Mutations in a minibinder against an SRCR domain

A loop valine, flanked by polar and acidic side chains, marks the binding site on the SRCR domain of a scavenger receptor cysteine-rich domain superfamily protein from Patiria pectinifera. All structures and binding outcomes here are computed predictions, not measurements.

Target sequence: VRLVGGNTHIEGRVEVFNNGQWGSICPESWDAKDAEVACRQLGNYPLAEGDCCPQFPADVGVVLDNVVCTGNESRIQDCAHQDWGVVDCSGGQAAGAKCQ

Starting minibinder, 93 residues: SREADRAVRRMKREFPKKSKAIMAEMRALSRRKGASREEKKYFREIGSARELILQLLELADRAGGAFKERFLRVIRRNHRKIVRDVRIARRLA

Predicted complex (target, then binder):
Amino acid sequence: VRLVGGNTHIEGRVEVFNNGQWGSICPESWDAKDAEVACRQLGNYPLAEGDCCPQFPADVGVVLDNVVCTGNESRIQDCAHQDWGVVDCSGGQAAGAKCQ
Amino acid sequence: SREADRAVRRMKREFPKKSKAIMAEMRALSRRKGASREEKKYFREIGSARELILQLLELADRAGGAFKERFLRVIRRNHRKIVRDVRIARRLA
């Protein structure tokens, strides 16, 4: 996982690596539990208080939709999600996270 | 809540059987001679949504409180998507 396009290296658009490429995540249904897992995966960072889920332009393609984490997972890929590439996402935005 | 508990139990009882029949129909449509790329796309997307719902129903059955409510919300969203996509796929066939 990586965070891209934020003000620091621990804030930005959440991107995941699959099949040799980085892709983004649809922000619909994305919430604090998902962002918490992304921050943990990045480097064991906690999620920033009070600022869950900024959205960013989906400059890379959206590759995951309906990511639903319990919060206990080690990686975003381990959360429930639709198959890679099965995406029904509009608006040109992608899921983001702000870690602390 | 009691309502979320009842909804999850009902769907665990009913959705696997109903959706299995839907998958068989969608598979047959997708493998029909002359089926378009769009028709095959619907089979893949409906299958993916079904698997997600099945996974989330197991999680929701064991979860309480806000987790159960969130899982159920995503389940319902994807169930509506399946209903919509099946109607479209049937019209295309």

Binder helices 2 and 3 cover this valine, Val68, and the neighboring loops. Each round mutates the best design so far, called the parent sequence, and is judged against it.

Round 1 combines Q55I in helix 2, where glutamine touches target Ala80, with V74F in helix 3, where valine meets target Val68. Predicted affinity falls, and no reliable complex emerges. Phenylalanine may crowd Val68, but either mutation could be responsible.

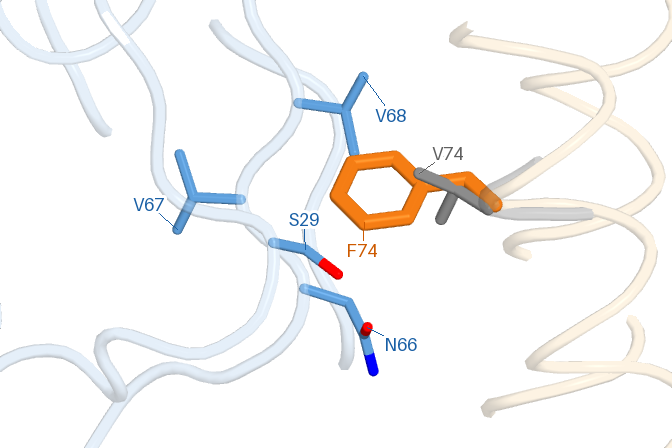
V74F overlaid on the parent pose near target Asn66 and Val68, with the old side chain gray, the new one orange and target residues blue. The close-ups each come from a single predicted structure, whose polar contacts are dashed; the description keeps to bonds found in a majority of the models.

Round 2 makes A49L in helix 2, where alanine grazes target Gln82. The variant is a better predicted binder and becomes the parent sequence. Leucine only brushes target Asn66 and Gln82, so the benefit may be indirect: binder Lys81 gains a salt bridge to target Glu28. Meanwhile, binder Glu45 leaves target Val86 and lies near Asp88.

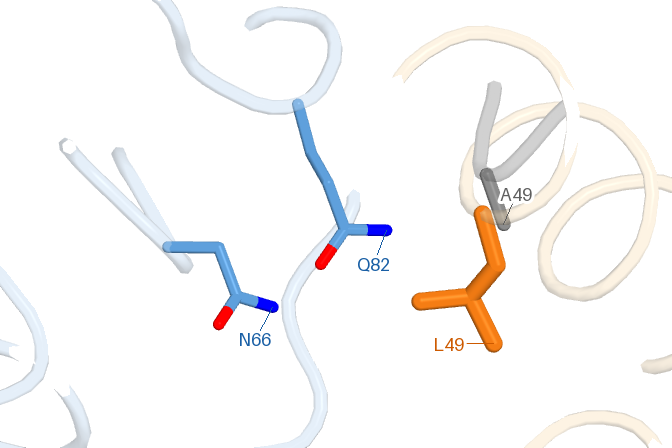
A49L beside target Asn66 and Gln82.

Round 3 tests L56F at a helix 2 leucine resting against target Val68. Predicted affinity drops sharply. The binder cannot be placed with confidence, perhaps because a rigid ring does not fit the leucine's space.

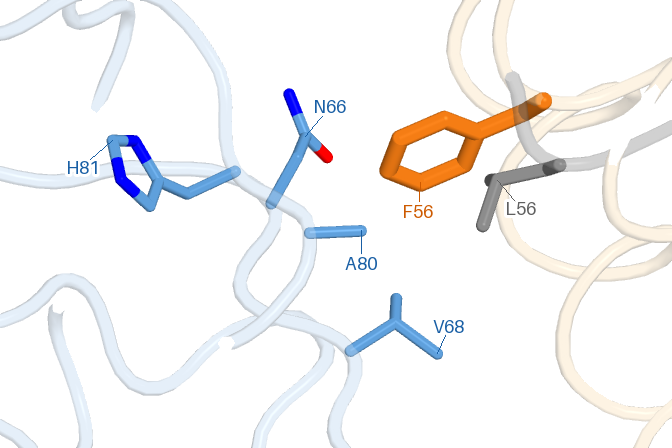
L56F with target Asn66, Val68, Ala80 and His81.

Round 4 pairs R70M and R84V in helix 3. Arg70 forms salt bridges with target Asp31 and Asp34 and hydrogen bonds to the backbone of Ser29 and Cys69, while Arg84 pairs with target Asp88. By the model, the variant is far less likely to bind, and its pose is uncertain. Removing positive charges from an acidic surface is the probable cause, though the two effects cannot be separated.

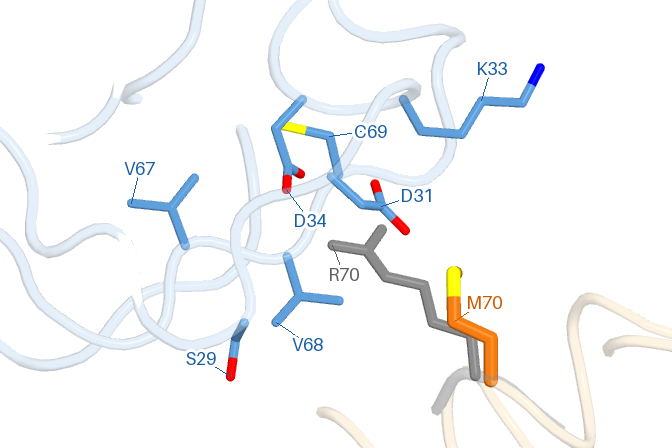
R70M overlaid on the parent pose near target Ser29, Asp31, Asp34 and Cys69.

In round 5, N78I replaces a helix 3 asparagine that hydrogen bonds to target Asn66. The result is far inferior by the score and lacks a dependable pose. Isoleucine cannot make that bond and may leave the target amide unsatisfied.

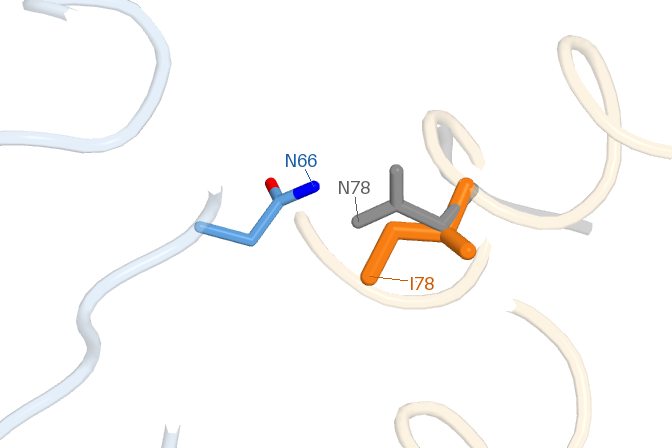
N78I overlaid on the parent pose beside target Asn66.

Round 6 tries N78Q at the same contact with target Asn66. This is expected to reduce affinity greatly, and the binder again has no clear placement. Glutamine keeps the amide but adds a methylene, which suggests that reach matters as well as polarity.

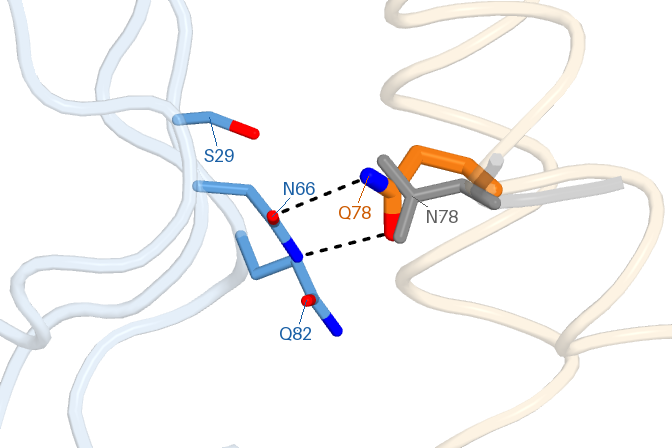
N78Q with target Ser29, Asn66 and Gln82.

Round 7 introduces K81I at the helix 3 lysine paired with target Glu28. The variant is a much poorer predicted binder, with no trustworthy pose. A short, nonpolar side chain presumably cannot replace a flexible cation at this acidic edge.

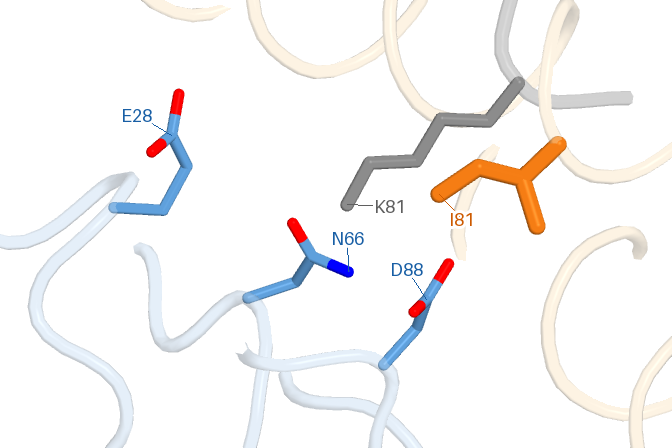
K81I near target Glu28, Asn66 and Asp88.

Round 8 makes E45Q in helix 2, where glutamate lies near the like charge of target Asp88. Predicted affinity rises, and the mutation is kept. Gln45 hydrogen bonds to target Gln82, although binder Arg70 loses its packing against target Val68. The amide probably helps by exchanging repulsion for a polar contact.

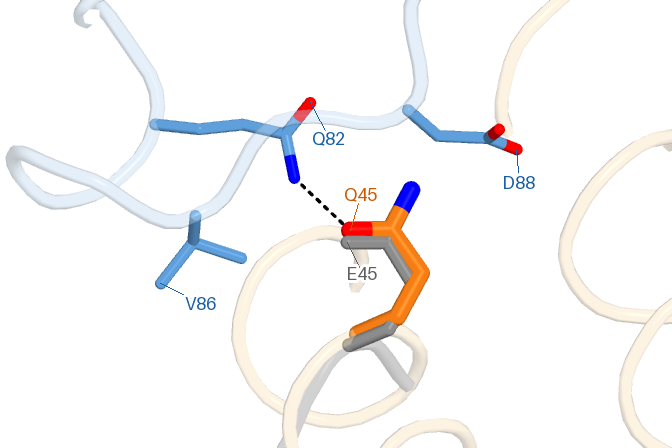
E45Q among target Gln82, Val86 and Asp88.

In round 9, Q45R replaces this new partner of target Gln82. The variant is inferior by the score. Arg45 lies against target Val86 and forms a salt bridge with Asp88, but the bond to Gln82 is gone. That hydrogen bond may be worth more here than an ion pair.

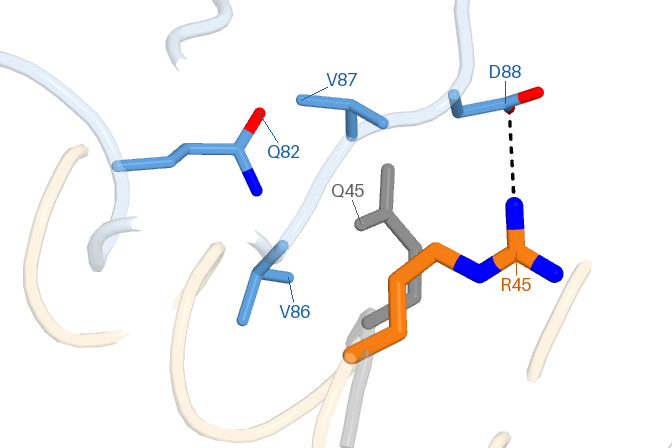
Q45R with target Gln82, Val86 and Asp88.

Round 10 combines L52I and L59Y in helix 2. Leu52 nestles among target Asn66, Ala80, His81 and Gln82, whereas Leu59 just reaches Ala80. Predicted affinity falls steeply, and the model settles on no reliable arrangement. Branching near the backbone at 52 or added bulk at 59 could disturb the fit.

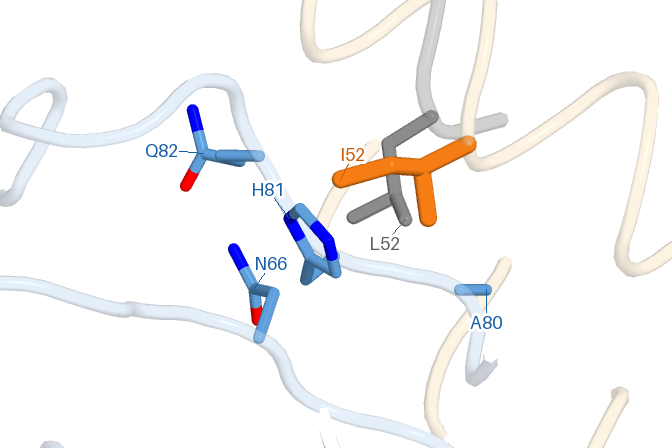
L52I amid target Asn66, Ala80, His81 and Gln82.

Round 11 joins Q55K, next to target Ala80, with F67L in helix 3, where phenylalanine contacts target Lys33. The pair is expected to enhance affinity, and both carry forward. Lys55 still touches Ala80, Leu67 meets target Thr70, and binder Arg70 regains contact with target Val68. Helix 3 may seat better, but neither mutation can be credited alone.

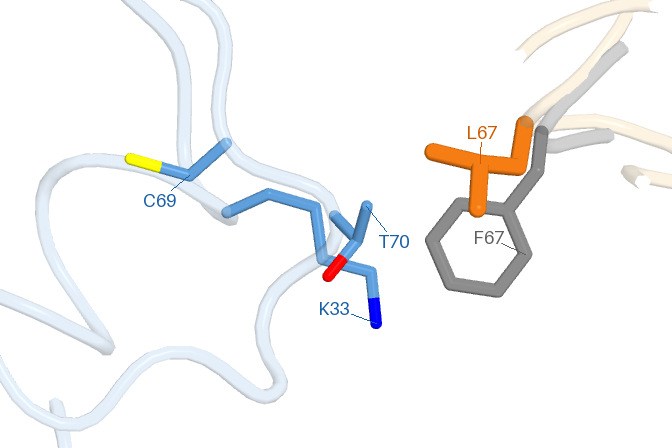
F67L near target Lys33, Cys69 and Thr70.

Round 12 applies R70N and K81H to the arginine bridging target Asp31 and Asp34 and the lysine paired with Glu28. Binding is much less likely, by the model. Asn70 makes only a hydrogen bond to Asp31, and binder His81 scarcely reaches Glu28. Both seem to lack the length and charge needed for the salt bridges.

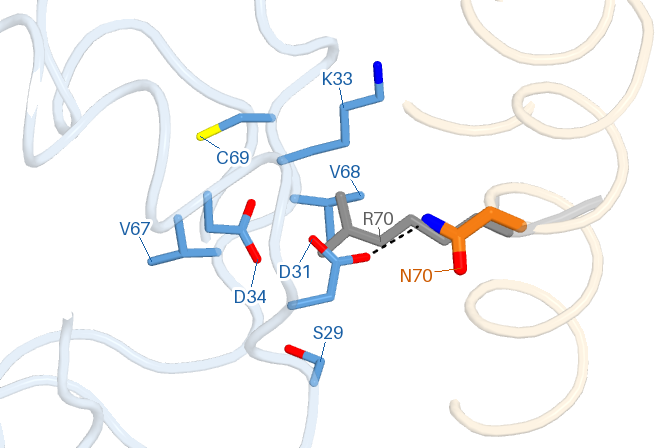
R70N with target Ser29, Asp31, Asp34 and Cys69.

Round 13 places L52Y where leucine contacts target Asn66, Ala80, His81 and Gln82. By the score, it is markedly inferior. Tyrosine retains those contacts and adds hydrogen bonds to the target backbone, but binder Gln45 and Leu49 lose Gln82, and binder Ser48 loses target Val86. The larger ring may push the neighboring turns of helix 2 away.

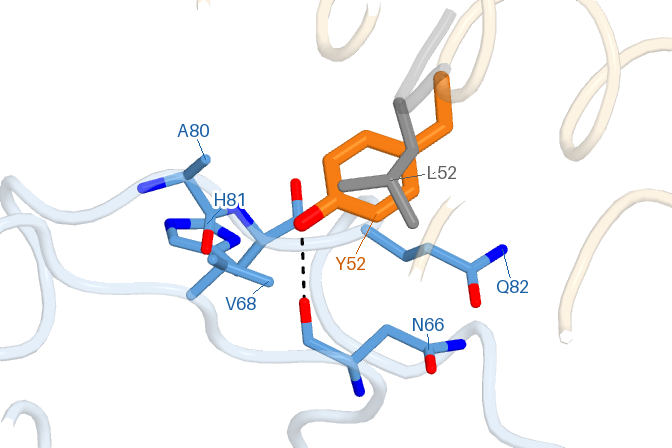
L52Y among target Asn66, Ala80, His81 and Gln82.

Round 14 repeats N78Q on the current parent sequence, where asparagine still bonds to target Asn66. Predicted affinity falls. This time glutamine is modelled keeping the hydrogen bond and packing against Asn66, so the contacts do not explain the loss.

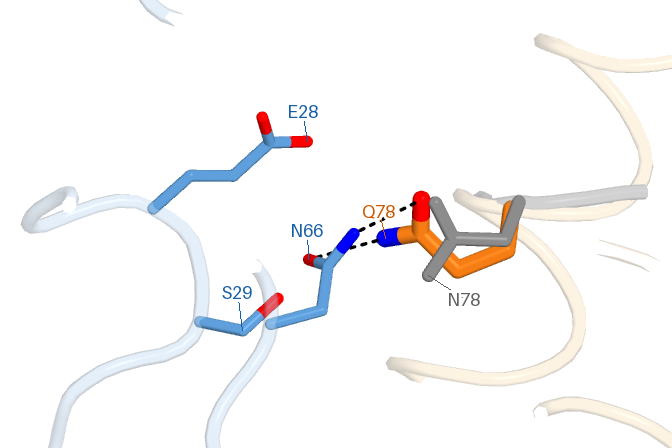
N78Q beside target Glu28, Ser29 and Asn66.

Round 15 combines F71E, at a helix 3 ring covering target Val68 and Thr70, with K81R, opposite target Glu28. A far poorer predicted binder results. Arg81 preserves the salt bridge, but Glu71 hardly contacts the patch, and binder Gln45 and Leu49 lose target Gln82. Putting a charge on nonpolar surface is the likelier cause, although it is not tested alone.

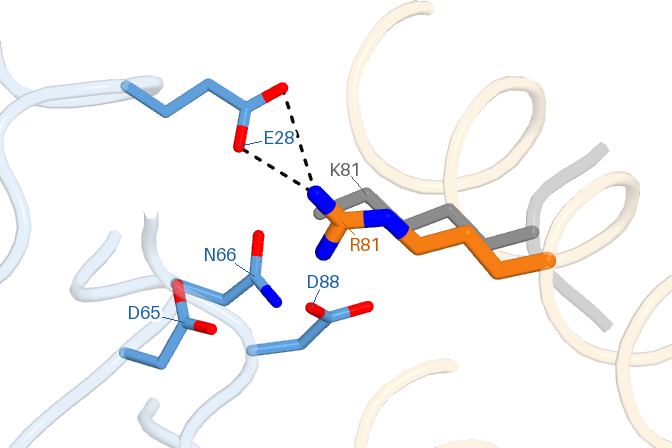
K81R near target Glu28, Asp65 and Asp88.

Round 16 couples S48W with L52Y in helix 2. Ser48 hydrogen bonds to target Gln82 and touches Val86, while Leu52 occupies its niche by target Ala80 and His81. The pair is expected to reduce affinity severely. Trp48 keeps Val86 but forfeits the hydrogen bond, and Tyr52 again bonds to the target backbone as binder Gln45, Leu49 and Lys55 lose contacts. Excess bulk is a plausible explanation.

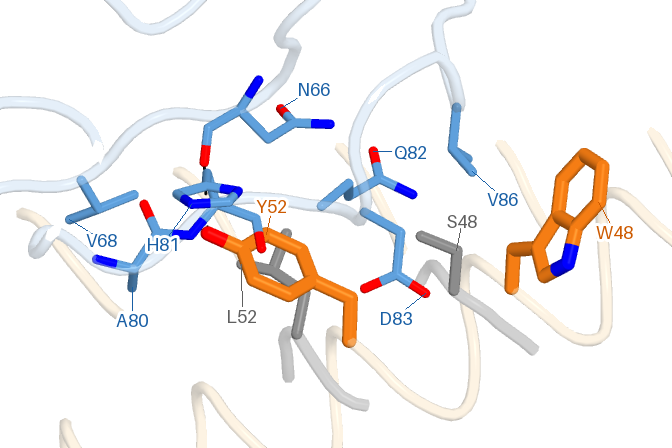
S48W and L52Y with target Asn66, Ala80, His81, Gln82 and Val86.

Round 17 makes E51R, at a helix 2 glutamate with no stable target partner, and L67S, at the leucine touching target Thr70. The variant is superior by the score, and both mutations are kept. Arg51 forms a salt bridge with target Asp83, while Ser67 makes no lasting contact. Binder Ser48 gains a hydrogen bond to the Asp83 backbone, and binder Leu59 now meets Thr70. The charge reversal plausibly draws helix 2 toward Asp83, though its effect is not isolated.

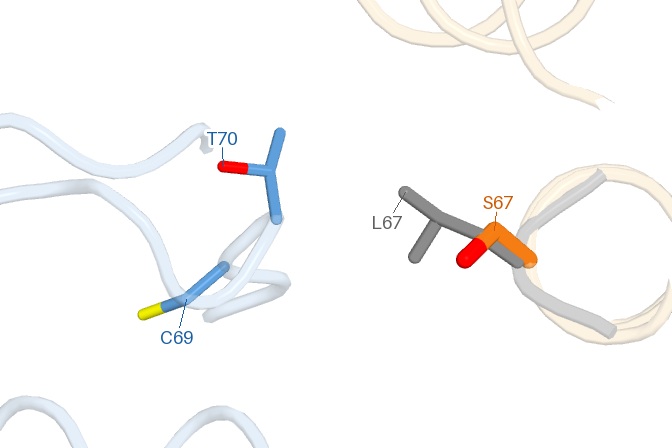
L67S beside target Cys69 and Thr70.

The round 17 design is the best overall and a far better predicted binder than the start, with a confidently modelled interface. It carries E45Q, A49L, E51R, Q55K and F67S.

Final sequence: SREADRAVRRMKREFPKKSKAIMAEMRALSRRKGASREEKKYFRQIGSLRRLILKLLELADRAGGASKERFLRVIRRNHRKIVRDVRIARRLA

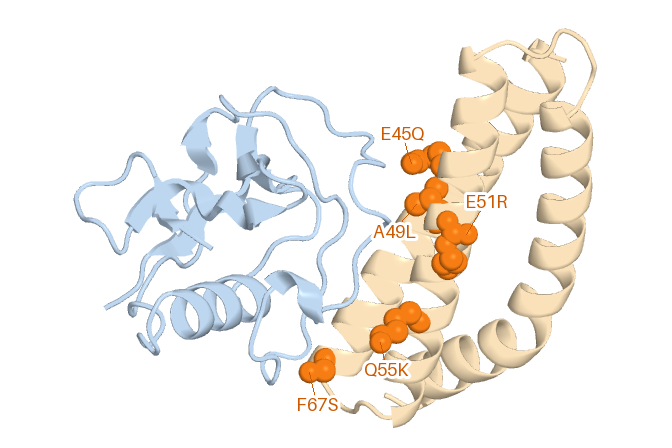
The final complex, with the target pale blue, the binder pale orange and side chains that differ from the start as orange spheres.

The predictions favor a close-fitting nonpolar center, with binder Leu56, Phe71 and Val74 around target Val68, and binder Leu52 against target Asn66, Ala80, His81 and Gln82. Around it, they favor long, positive binder side chains facing target acids: Arg70 at Asp31 and Asp34, Arg77 and Lys81 at Glu28, and probably Arg51 at Asp83. The target's amides are best served by neutral polar partners, Asn78 for Asn66, and Gln45 and Ser48 for Gln82, with Leu49 alongside. Binder position 67 appears not to need a large side chain.

The predictions disfavor aromatic rings at binder positions 52 and 56, isoleucine or glutamine at 78, either charge tried at 45, and loss of the positive charge at 81. Paired mutations also argue, less directly, against replacing Arg70 or placing an acid at 71. On this target, an added hydrogen bond or salt bridge does not ensure higher predicted affinity when existing contacts are lost in exchange.